Student: A tyrosine on one of the target's helices meets the nanobody's CDR3 loop. The target is the FAD assembly factor SdhE from Alphaproteobacteria: MTGNNPQVETEEPIENWRKRLTFRAWHRGTREMDLLMGSFAEKYIGGFDRTDLAFFEEILMNNDPDVYDWISGRKEPSAEISSKVLDLLLAHRFVEGGK

The starting nanobody is: EVQLVESGGGLVQPGGSLRLSCAASGRTSSINSMAWFRQAPGQEREFVAGITWSDGSTLYADSVRGRFTNSRDNSKNTLYLQMNSLRAEDTAVYYCAASLFAIASERRYRVLMGYWGQGTLVTVSS

This is the structural model for those sequences.
């Protein structure tokens, strides 16, 4: 009954994971971080496999001042956080109203 | 939401000087950096000079260092580019750009400019 199917509750369907991370990307709490992270997710997340989503989630779990320093070029990310998804984020072009 | 209007372009002889202005209007309190870019015919747009509003720190492309000076007037939301010792290769359309981000490297100036002006033409010719 409670029924329970304990074997089924641990793995999230990939589309639900994409939606959850897209929501988190848009809700960083400052206008500039929302716009950058949200637009990045909108552009790329549909092509991410589970490995890519895990990298993206790890980036979203860092505090925004550290991520901001990487995005702005004030600091370089450590080897421990480096990934292909972070490289893509740091090259992401955000131009409001333009290309 | 943010509008940028450049002025001060024109024709000038080699060795001469010119001062560009960029007036920002609208929601300017959200801007944390501004920059000048330029584009010559048949060339990619290139970074010229950037300034971060919060601490006034500046960054220059190597091709203009020592000749160009970027400055600001926060009370008027105006960015200036003083261009001295002008050369023929400085001929280009100059664009003002602004970002919500405080920016610390030339590579990041190339990707984080969210607002752009229409450009002002500078021609350096005898």
């Amino acid at each position: 009954m409670t029924g329970n199917n304990p074997q089924v509750e641990t793995e999230e369907p990939i589309e639900n994971w994409r939606k959850r991370l897209t929501f988190r990307a848009w809700h960083r709490g400052t206008r500039e971080m929302d716009l950058l992270m949200g637009s990045f997710a909108e552009k790329y997340i549909g092509g991410f496999d589970r490995t890519d989503l895990a990298f993206f989630e790890e980036i979203l779990m860092n505090n925004d001042p550290d991520v901001y320093d990487w995005i702005s070029g004030r600091k370089e990310p450590s080897a421990e956080i480096s990934s292909k998804v972070l490289d893509l984020l740091l090259a992401h072009r955000f131009v409001e109203g333009g290309k | 939401e943010v509008q940028l209007v450049e002025s001060g372009g024109g024709l000038v002889q080699p060795g001469g000087s010119l001062r560009l202005s960029c007036a920002a209007s609208g929601r300017t309190s959200s801007i944390n950096s501004m920059a000048w870019f330029r584009q010559a015919p048949g060339q990619e747009r290139e970074f010229v000079a950037g300034i971060t509003w919060s601490d006034g720190s500046t960054l220059y492309a190597d091709s203009v260092r020592g000749r160009f000076t970027n400055s600001r007037d926060n009370s008027k939301n105006t960015l200036y580019l003083q261009m001295n010792s002008l050369r023929a290769e400085d001929t280009a359309v100059y664009y003002c750009a602004a970002s919500l981000f405080a920016i610390a490297s030339e590579r990041r100036y190339r990707v984080l400019m969210g607002y752009w002006g229409q450009g002002t033409l500078v021609t350096v010719s005898s």

How do they fit together?

Tutor: These structures are computed, and every verdict on binding is likewise a prediction from a model, not a measurement. Numbering is sequential along each chain, not by antibody convention. The target residues we discuss lie between 31 and 97; all others are the binder's.

That tyrosine is Tyr68. The binder's Phe101 rests against it and against Glu32, Leu36 and Ile71. Further along CDR3, Arg108 hydrogen-bonds to the target's backbone, and residues 111 to 115 follow its loop from Arg93 to Glu96.

Student: What happens with alanine 104 to glycine and glycine 114 to leucine, both in CDR3?

Tutor: Computed binding goes down, and the model cannot place the nanobody reliably. Ala104 had a backbone bond to the target's Ser72 and touched Arg74, while Gly114 bonded to Glu96. Either replacement could be responsible.

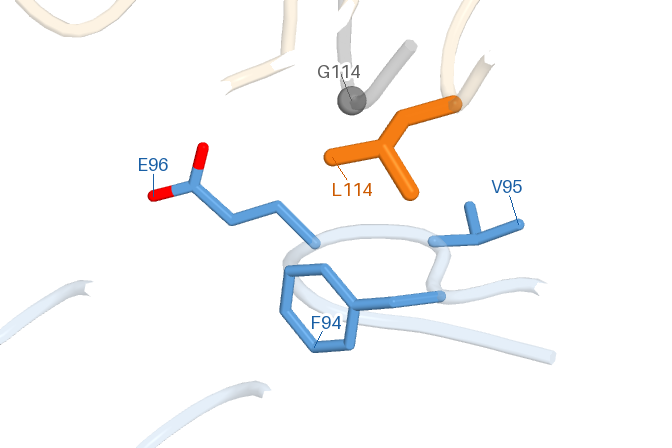
Glycine 114 to leucine near Phe94, Val95 and Glu96, with the old side chain gray, the new one orange and target residues blue. Dashes in these pictures mark polar contacts in a single prediction; the description keeps to bonds found in a majority of the models.

Student: And glycine 114 to histidine with tyrosine 115 to serine?

Tutor: This variant is favored by the calculation and becomes the best design so far. His114 lies against the target's Phe94 and bonds to its backbone, while both positions give up their bonds to Glu96. Phe101 also reaches Phe94, so better coverage of that ring may explain the gain.

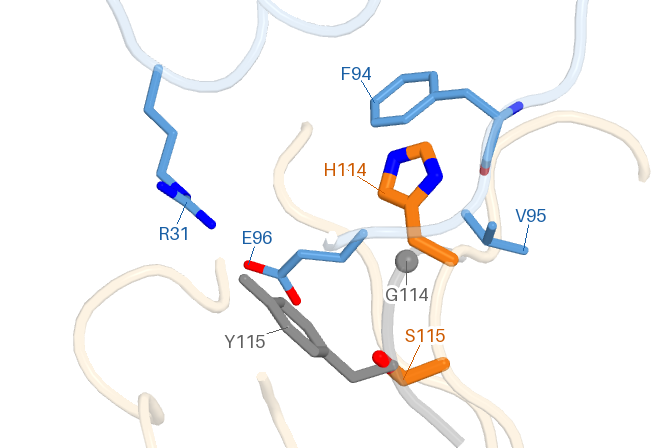
Glycine 114 to histidine and tyrosine 115 to serine, with Arg31, Phe94 and Glu96.

Student: Serine 30 to aspartate in CDR1, plus arginine 110 to glutamate in CDR3?

Tutor: The pair is predicted to improve binding, so both are kept. Ser30 only grazed the target, whereas Asp30 forms a salt bridge with Arg31. Glu110 retains the backbone bond to Arg93, and His114 trades Phe94 for a backbone bond to Glu96. Added negative charge plausibly suits these two target arginines, though neither replacement is isolated.

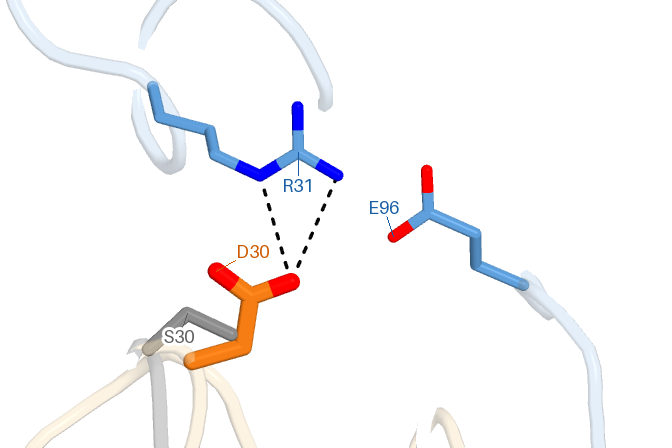
Serine 30 to aspartate, with Arg31 and Glu96.

Student: What about aspartate 30 to serine and, in CDR3, serine 105 to alanine?

Tutor: Computed binding drops sharply, with no dependable pose. Serine cannot form the salt bridge to the target's Arg31, but that need not be the cause, since Ser105, which brushed Ser72 and Gly73, changes too.

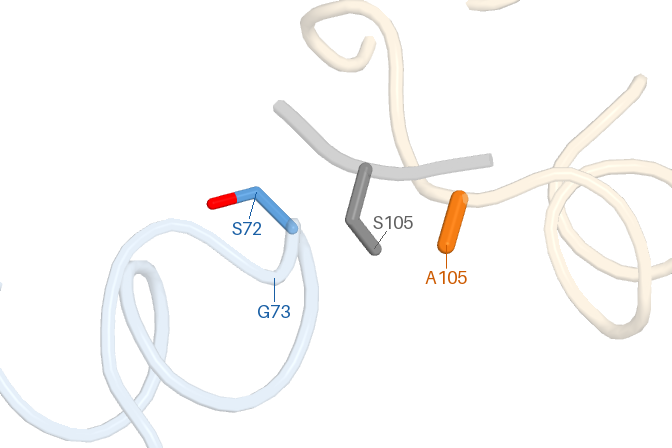
Serine 105 to alanine, laid onto the earlier pose near Ser72 and Gly73.

Student: Isoleucine 103 to leucine with serine 115 to aspartate?

Tutor: The calculation strongly disfavors it and finds no settled arrangement. Both CDR3 residues had only slight contact, with the target's Ser72 and Glu96 respectively. Aspartate might repel Glu96, but that is conjecture.

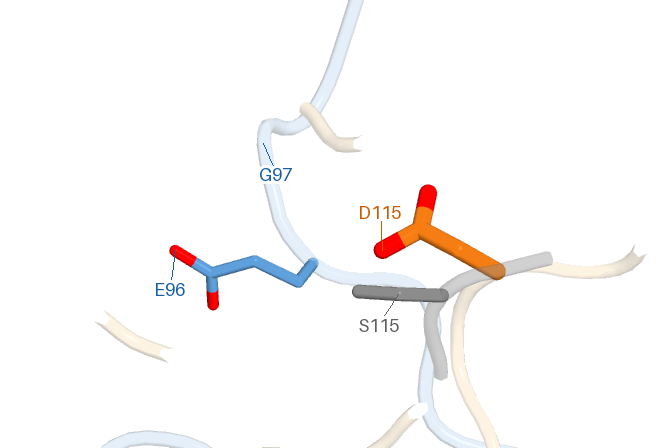
Serine 115 to aspartate, near Glu96 and Gly97.

Student: Alanine 102 to leucine and arginine 108 to lysine?

Tutor: This is expected to be a weaker binder. Leu102 keeps the backbone bond to the target's Tyr68. Lys108 still bonds to the backbone of Ile71 and Leu90 but stops packing against Leu90, perhaps because it lacks arginine's broad tip. Asp30 and Leu100 also lose some packing.

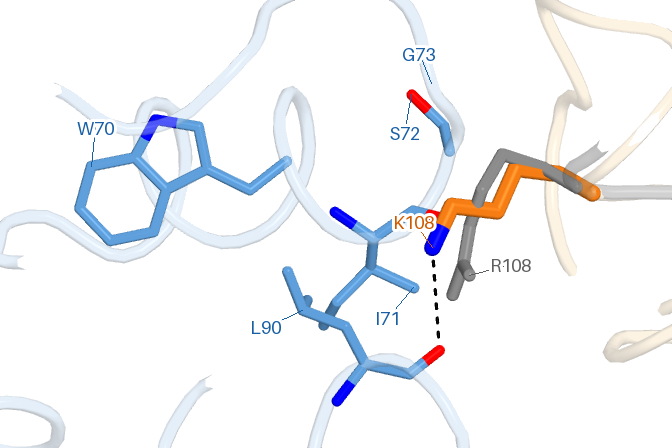
Arginine 108 to lysine, with Ile71, Ser72, Gly73 and Leu90.

Student: Serine 105 to alanine by itself?

Tutor: It is predicted to impair binding severely, leaving the pose uncertain. It could therefore account for the earlier loss alongside Ser30. Faint contacts with the target's Ser72 and Gly73 don't explain this; the hydroxyl may help shape CDR3.

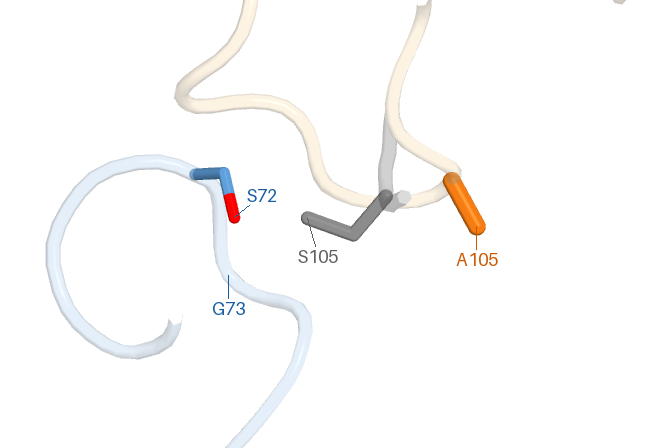
Serine 105 to alanine, near Ser72 and Gly73.

Student: Leucine 100 to tryptophan with arginine 108 to leucine?

Tutor: Computed binding falls a long way, and no trustworthy complex emerges. Tryptophan may crowd the space Leu100 fills by the target's Glu32 and Phe94, and a leucine side chain cannot supply Arg108's hydrogen bonds.

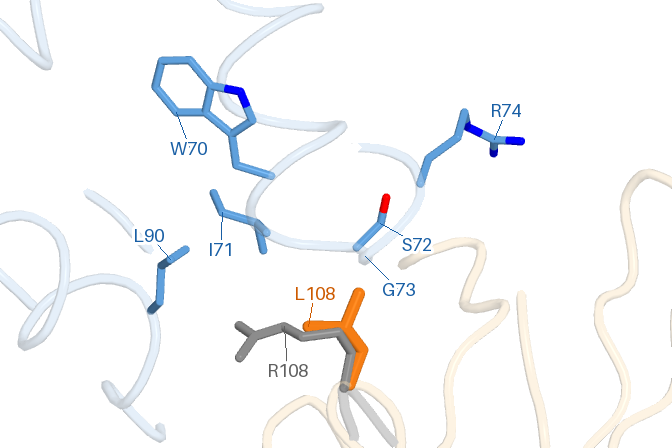
Arginine 108 to leucine, laid onto the earlier pose near Ile71, Ser72 and Leu90.

Student: Leucine 100 to serine and phenylalanine 101 to glutamine?

Tutor: Together they are predicted to diminish binding greatly, and the docking becomes unreliable. Phe101 covered a mostly hydrophobic target patch including Met33, Leu36, Tyr68, Ile71 and Phe94. Two polar side chains probably serve it poorly.

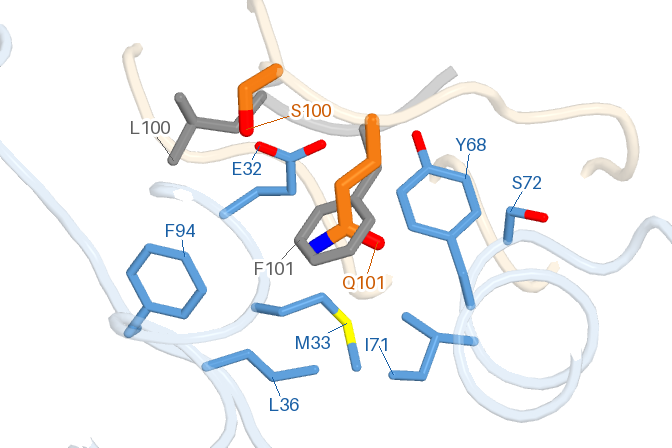
Leucine 100 to serine and phenylalanine 101 to glutamine, laid onto the earlier pose near Leu36, Tyr68 and Phe94.

Student: Histidine 114 to arginine?

Tutor: It is predicted to boost binding, giving a new best design so far. Arg114 keeps the backbone bond to the target's Glu96, adds a bond to the Phe94 backbone, and lies along Phe94, Val95 and Glu96. Ser115 now bonds to Glu96 too. A long, positive hydrogen-bond donor seems suited to this loop.

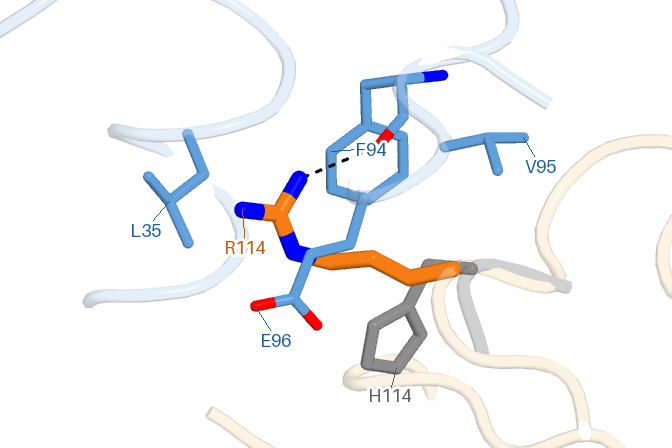
Histidine 114 to arginine, with Phe94, Val95 and Glu96.

Student: Phenylalanine 101 to isoleucine with alanine 104 to glycine?

Tutor: Expect a much weaker binder. Ile101 picks up the target's Ser72 but loses Met33, Leu36 and Ile71, suggesting that it underfills the patch. Gly104 keeps its backbone bond but no longer touches Arg74, so both may contribute.

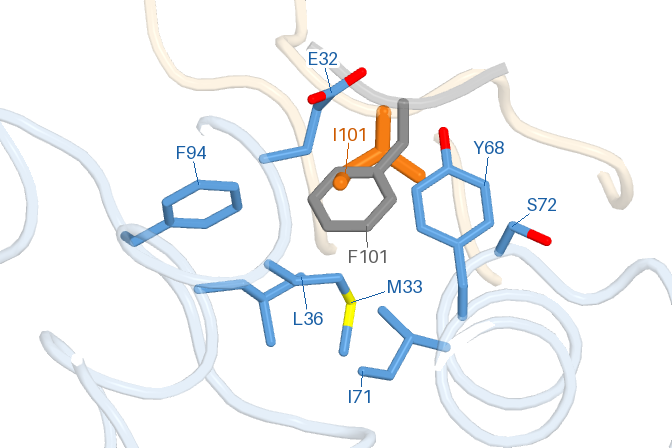
Phenylalanine 101 to isoleucine, with Met33, Leu36, Tyr68 and Ile71.

Student: Isoleucine 103 to leucine alone?

Tutor: Computed binding goes down steeply, without a credible pose, so the earlier loss need not involve Asp115. Ile103 hardly meets the target's Ser72, and the contacts offer no explanation. Its branching near the backbone might steady the loop.

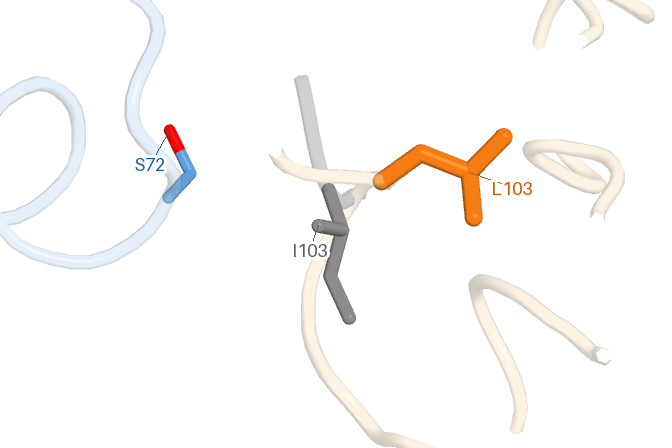
Isoleucine 103 to leucine, laid onto the earlier pose near Ser72.

Student: Phenylalanine 101 to tryptophan and valine 111 to methionine?

Tutor: This variant is heavily disfavored by the calculation. Trp101 keeps most of the patch, but both it and Leu100 lose the target's Phe94. Met111 touches Ala91 as valine did. The larger ring may fit less well, though its effect is not isolated.

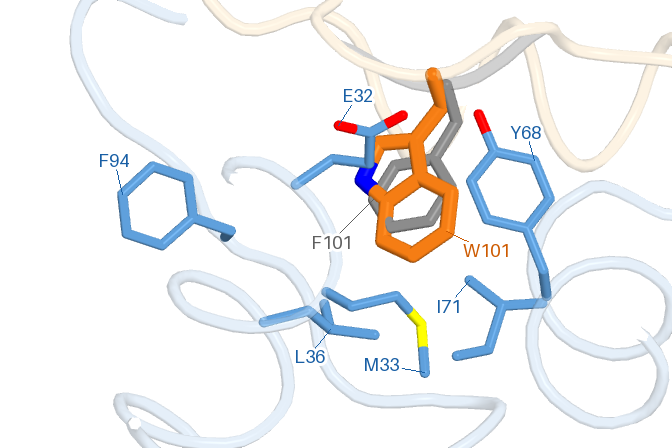
Phenylalanine 101 to tryptophan, with Leu36, Tyr68, Ile71 and Phe94.

Student: Aspartate 30 to serine with arginine 114 to lysine?

Tutor: A far weaker binder is expected, with its placement in doubt. The charge facing the target's Arg31 disappears, and lysine has fewer hydrogen-bond donors to offer the Phe94 loop. Either could matter.

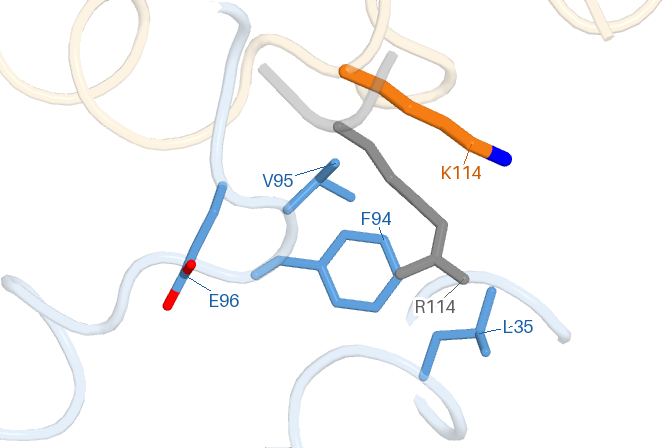
Arginine 114 to lysine, with Phe94, Val95 and Glu96.

Student: Arginine 114 to tyrosine?

Tutor: That is predicted to impair binding substantially. Tyr114 still leans on the target's Phe94 but loses both hydrogen bonds and the contacts with Val95 and Glu96. Touching Phe94 is apparently not enough.

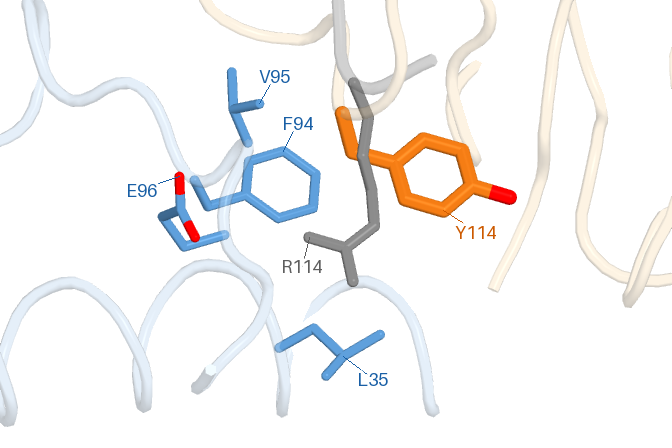
Arginine 114 to tyrosine, with Phe94, Val95 and Glu96.

Student: Arginine 27 to glutamate in CDR1, with leucine 112 to methionine in CDR3?

Tutor: Computed binding goes down markedly. Yet Glu27 turns a like-charge encounter with the target's Arg31 into a salt bridge, and Met112 touches Ile71 as leucine did. Arg114 does lose its bond to Phe94, but the contacts only partly explain the result.

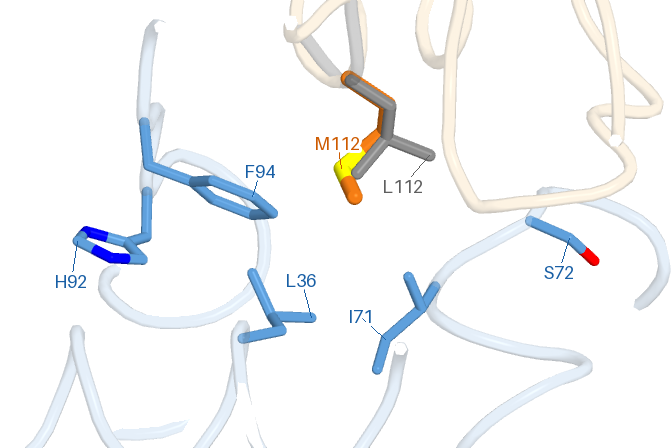
Leucine 112 to methionine, with Leu36, Ile71 and Phe94.

Student: Arginine 108 to phenylalanine and arginine 114 to aspartate?

Tutor: The calculation disfavors this by a wide margin and yields no convincing pose. Neither new side chain can donate hydrogen bonds to the target's backbone, and Asp114 may also repel Glu96.

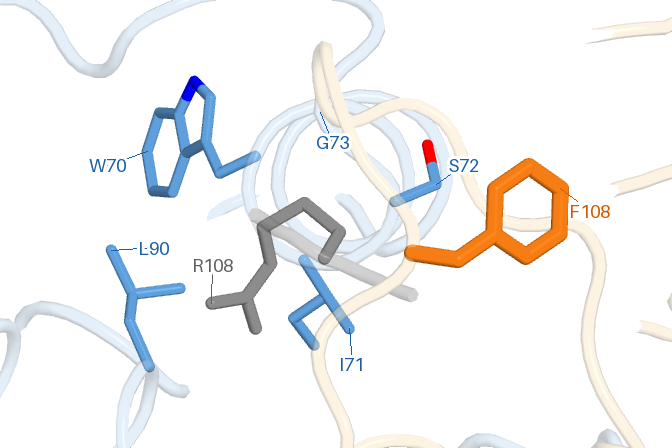
Arginine 108 to phenylalanine, laid onto the earlier pose near Ile71, Ser72 and Leu90.

Student: Serine 105 to lysine with arginine 114 to tyrosine?

Tutor: They are predicted to diminish binding considerably. The nanobody shifts, bringing its Glu106 against the target's Ser72 and Arg74. Lys105 finds no lasting contact, and Tyr114 retains only Phe94. Tyrosine alone was already costly, so lysine's share is unclear.

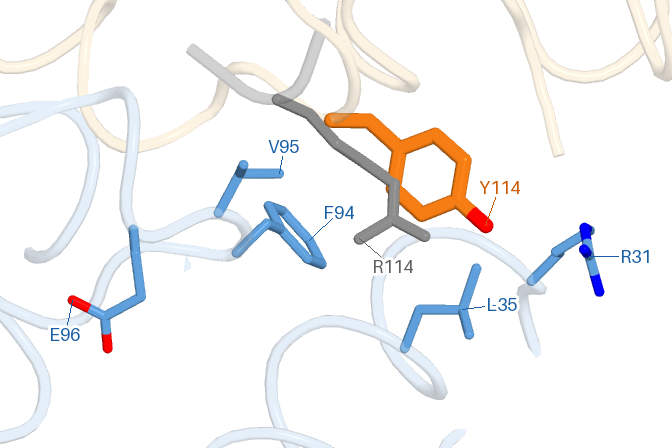
Arginine 114 to tyrosine, with Phe94, Val95 and Glu96.

Student: Which design comes out best overall?

Tutor: The one carrying Asp30, Glu110, Arg114 and Ser115. It is expected to be a much stronger binder than the start, and its interface is modeled with confidence: EVQLVESGGGLVQPGGSLRLSCAASGRTSDINSMAWFRQAPGQEREFVAGITWSDGSTLYADSVRGRFTNSRDNSKNTLYLQMNSLRAEDTAVYYCAASLFAIASERRYEVLMRSWGQGTLVTVSS

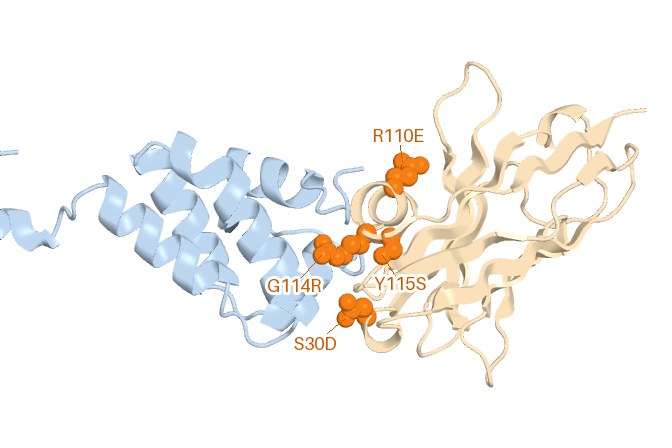
The final complex, with the target pale blue, the binder pale orange and side chains that differ from the start as orange spheres.

Student: So what does this target want from a binder?

Tutor: The predictions favor hydrophobic Leu100 and Phe101 over the target patch around Tyr68, Ile71 and Phe94. They favor arginine at 108 for the backbone of Ile71 and Leu90, and at 114 for the loop from Phe94 to Glu96. Acidic residues at 30 and 110, near the target's Arg31 and Arg93, are favored as a pair. The evidence for 100, 101 and 108 also comes only from paired replacements.

They argue against tyrosine at 114, and against even the mild changes of Ile103 to leucine or Ser105 to alanine, however little those residues touch the target. Nor does a new salt bridge, like that from Glu27, guarantee better predicted binding.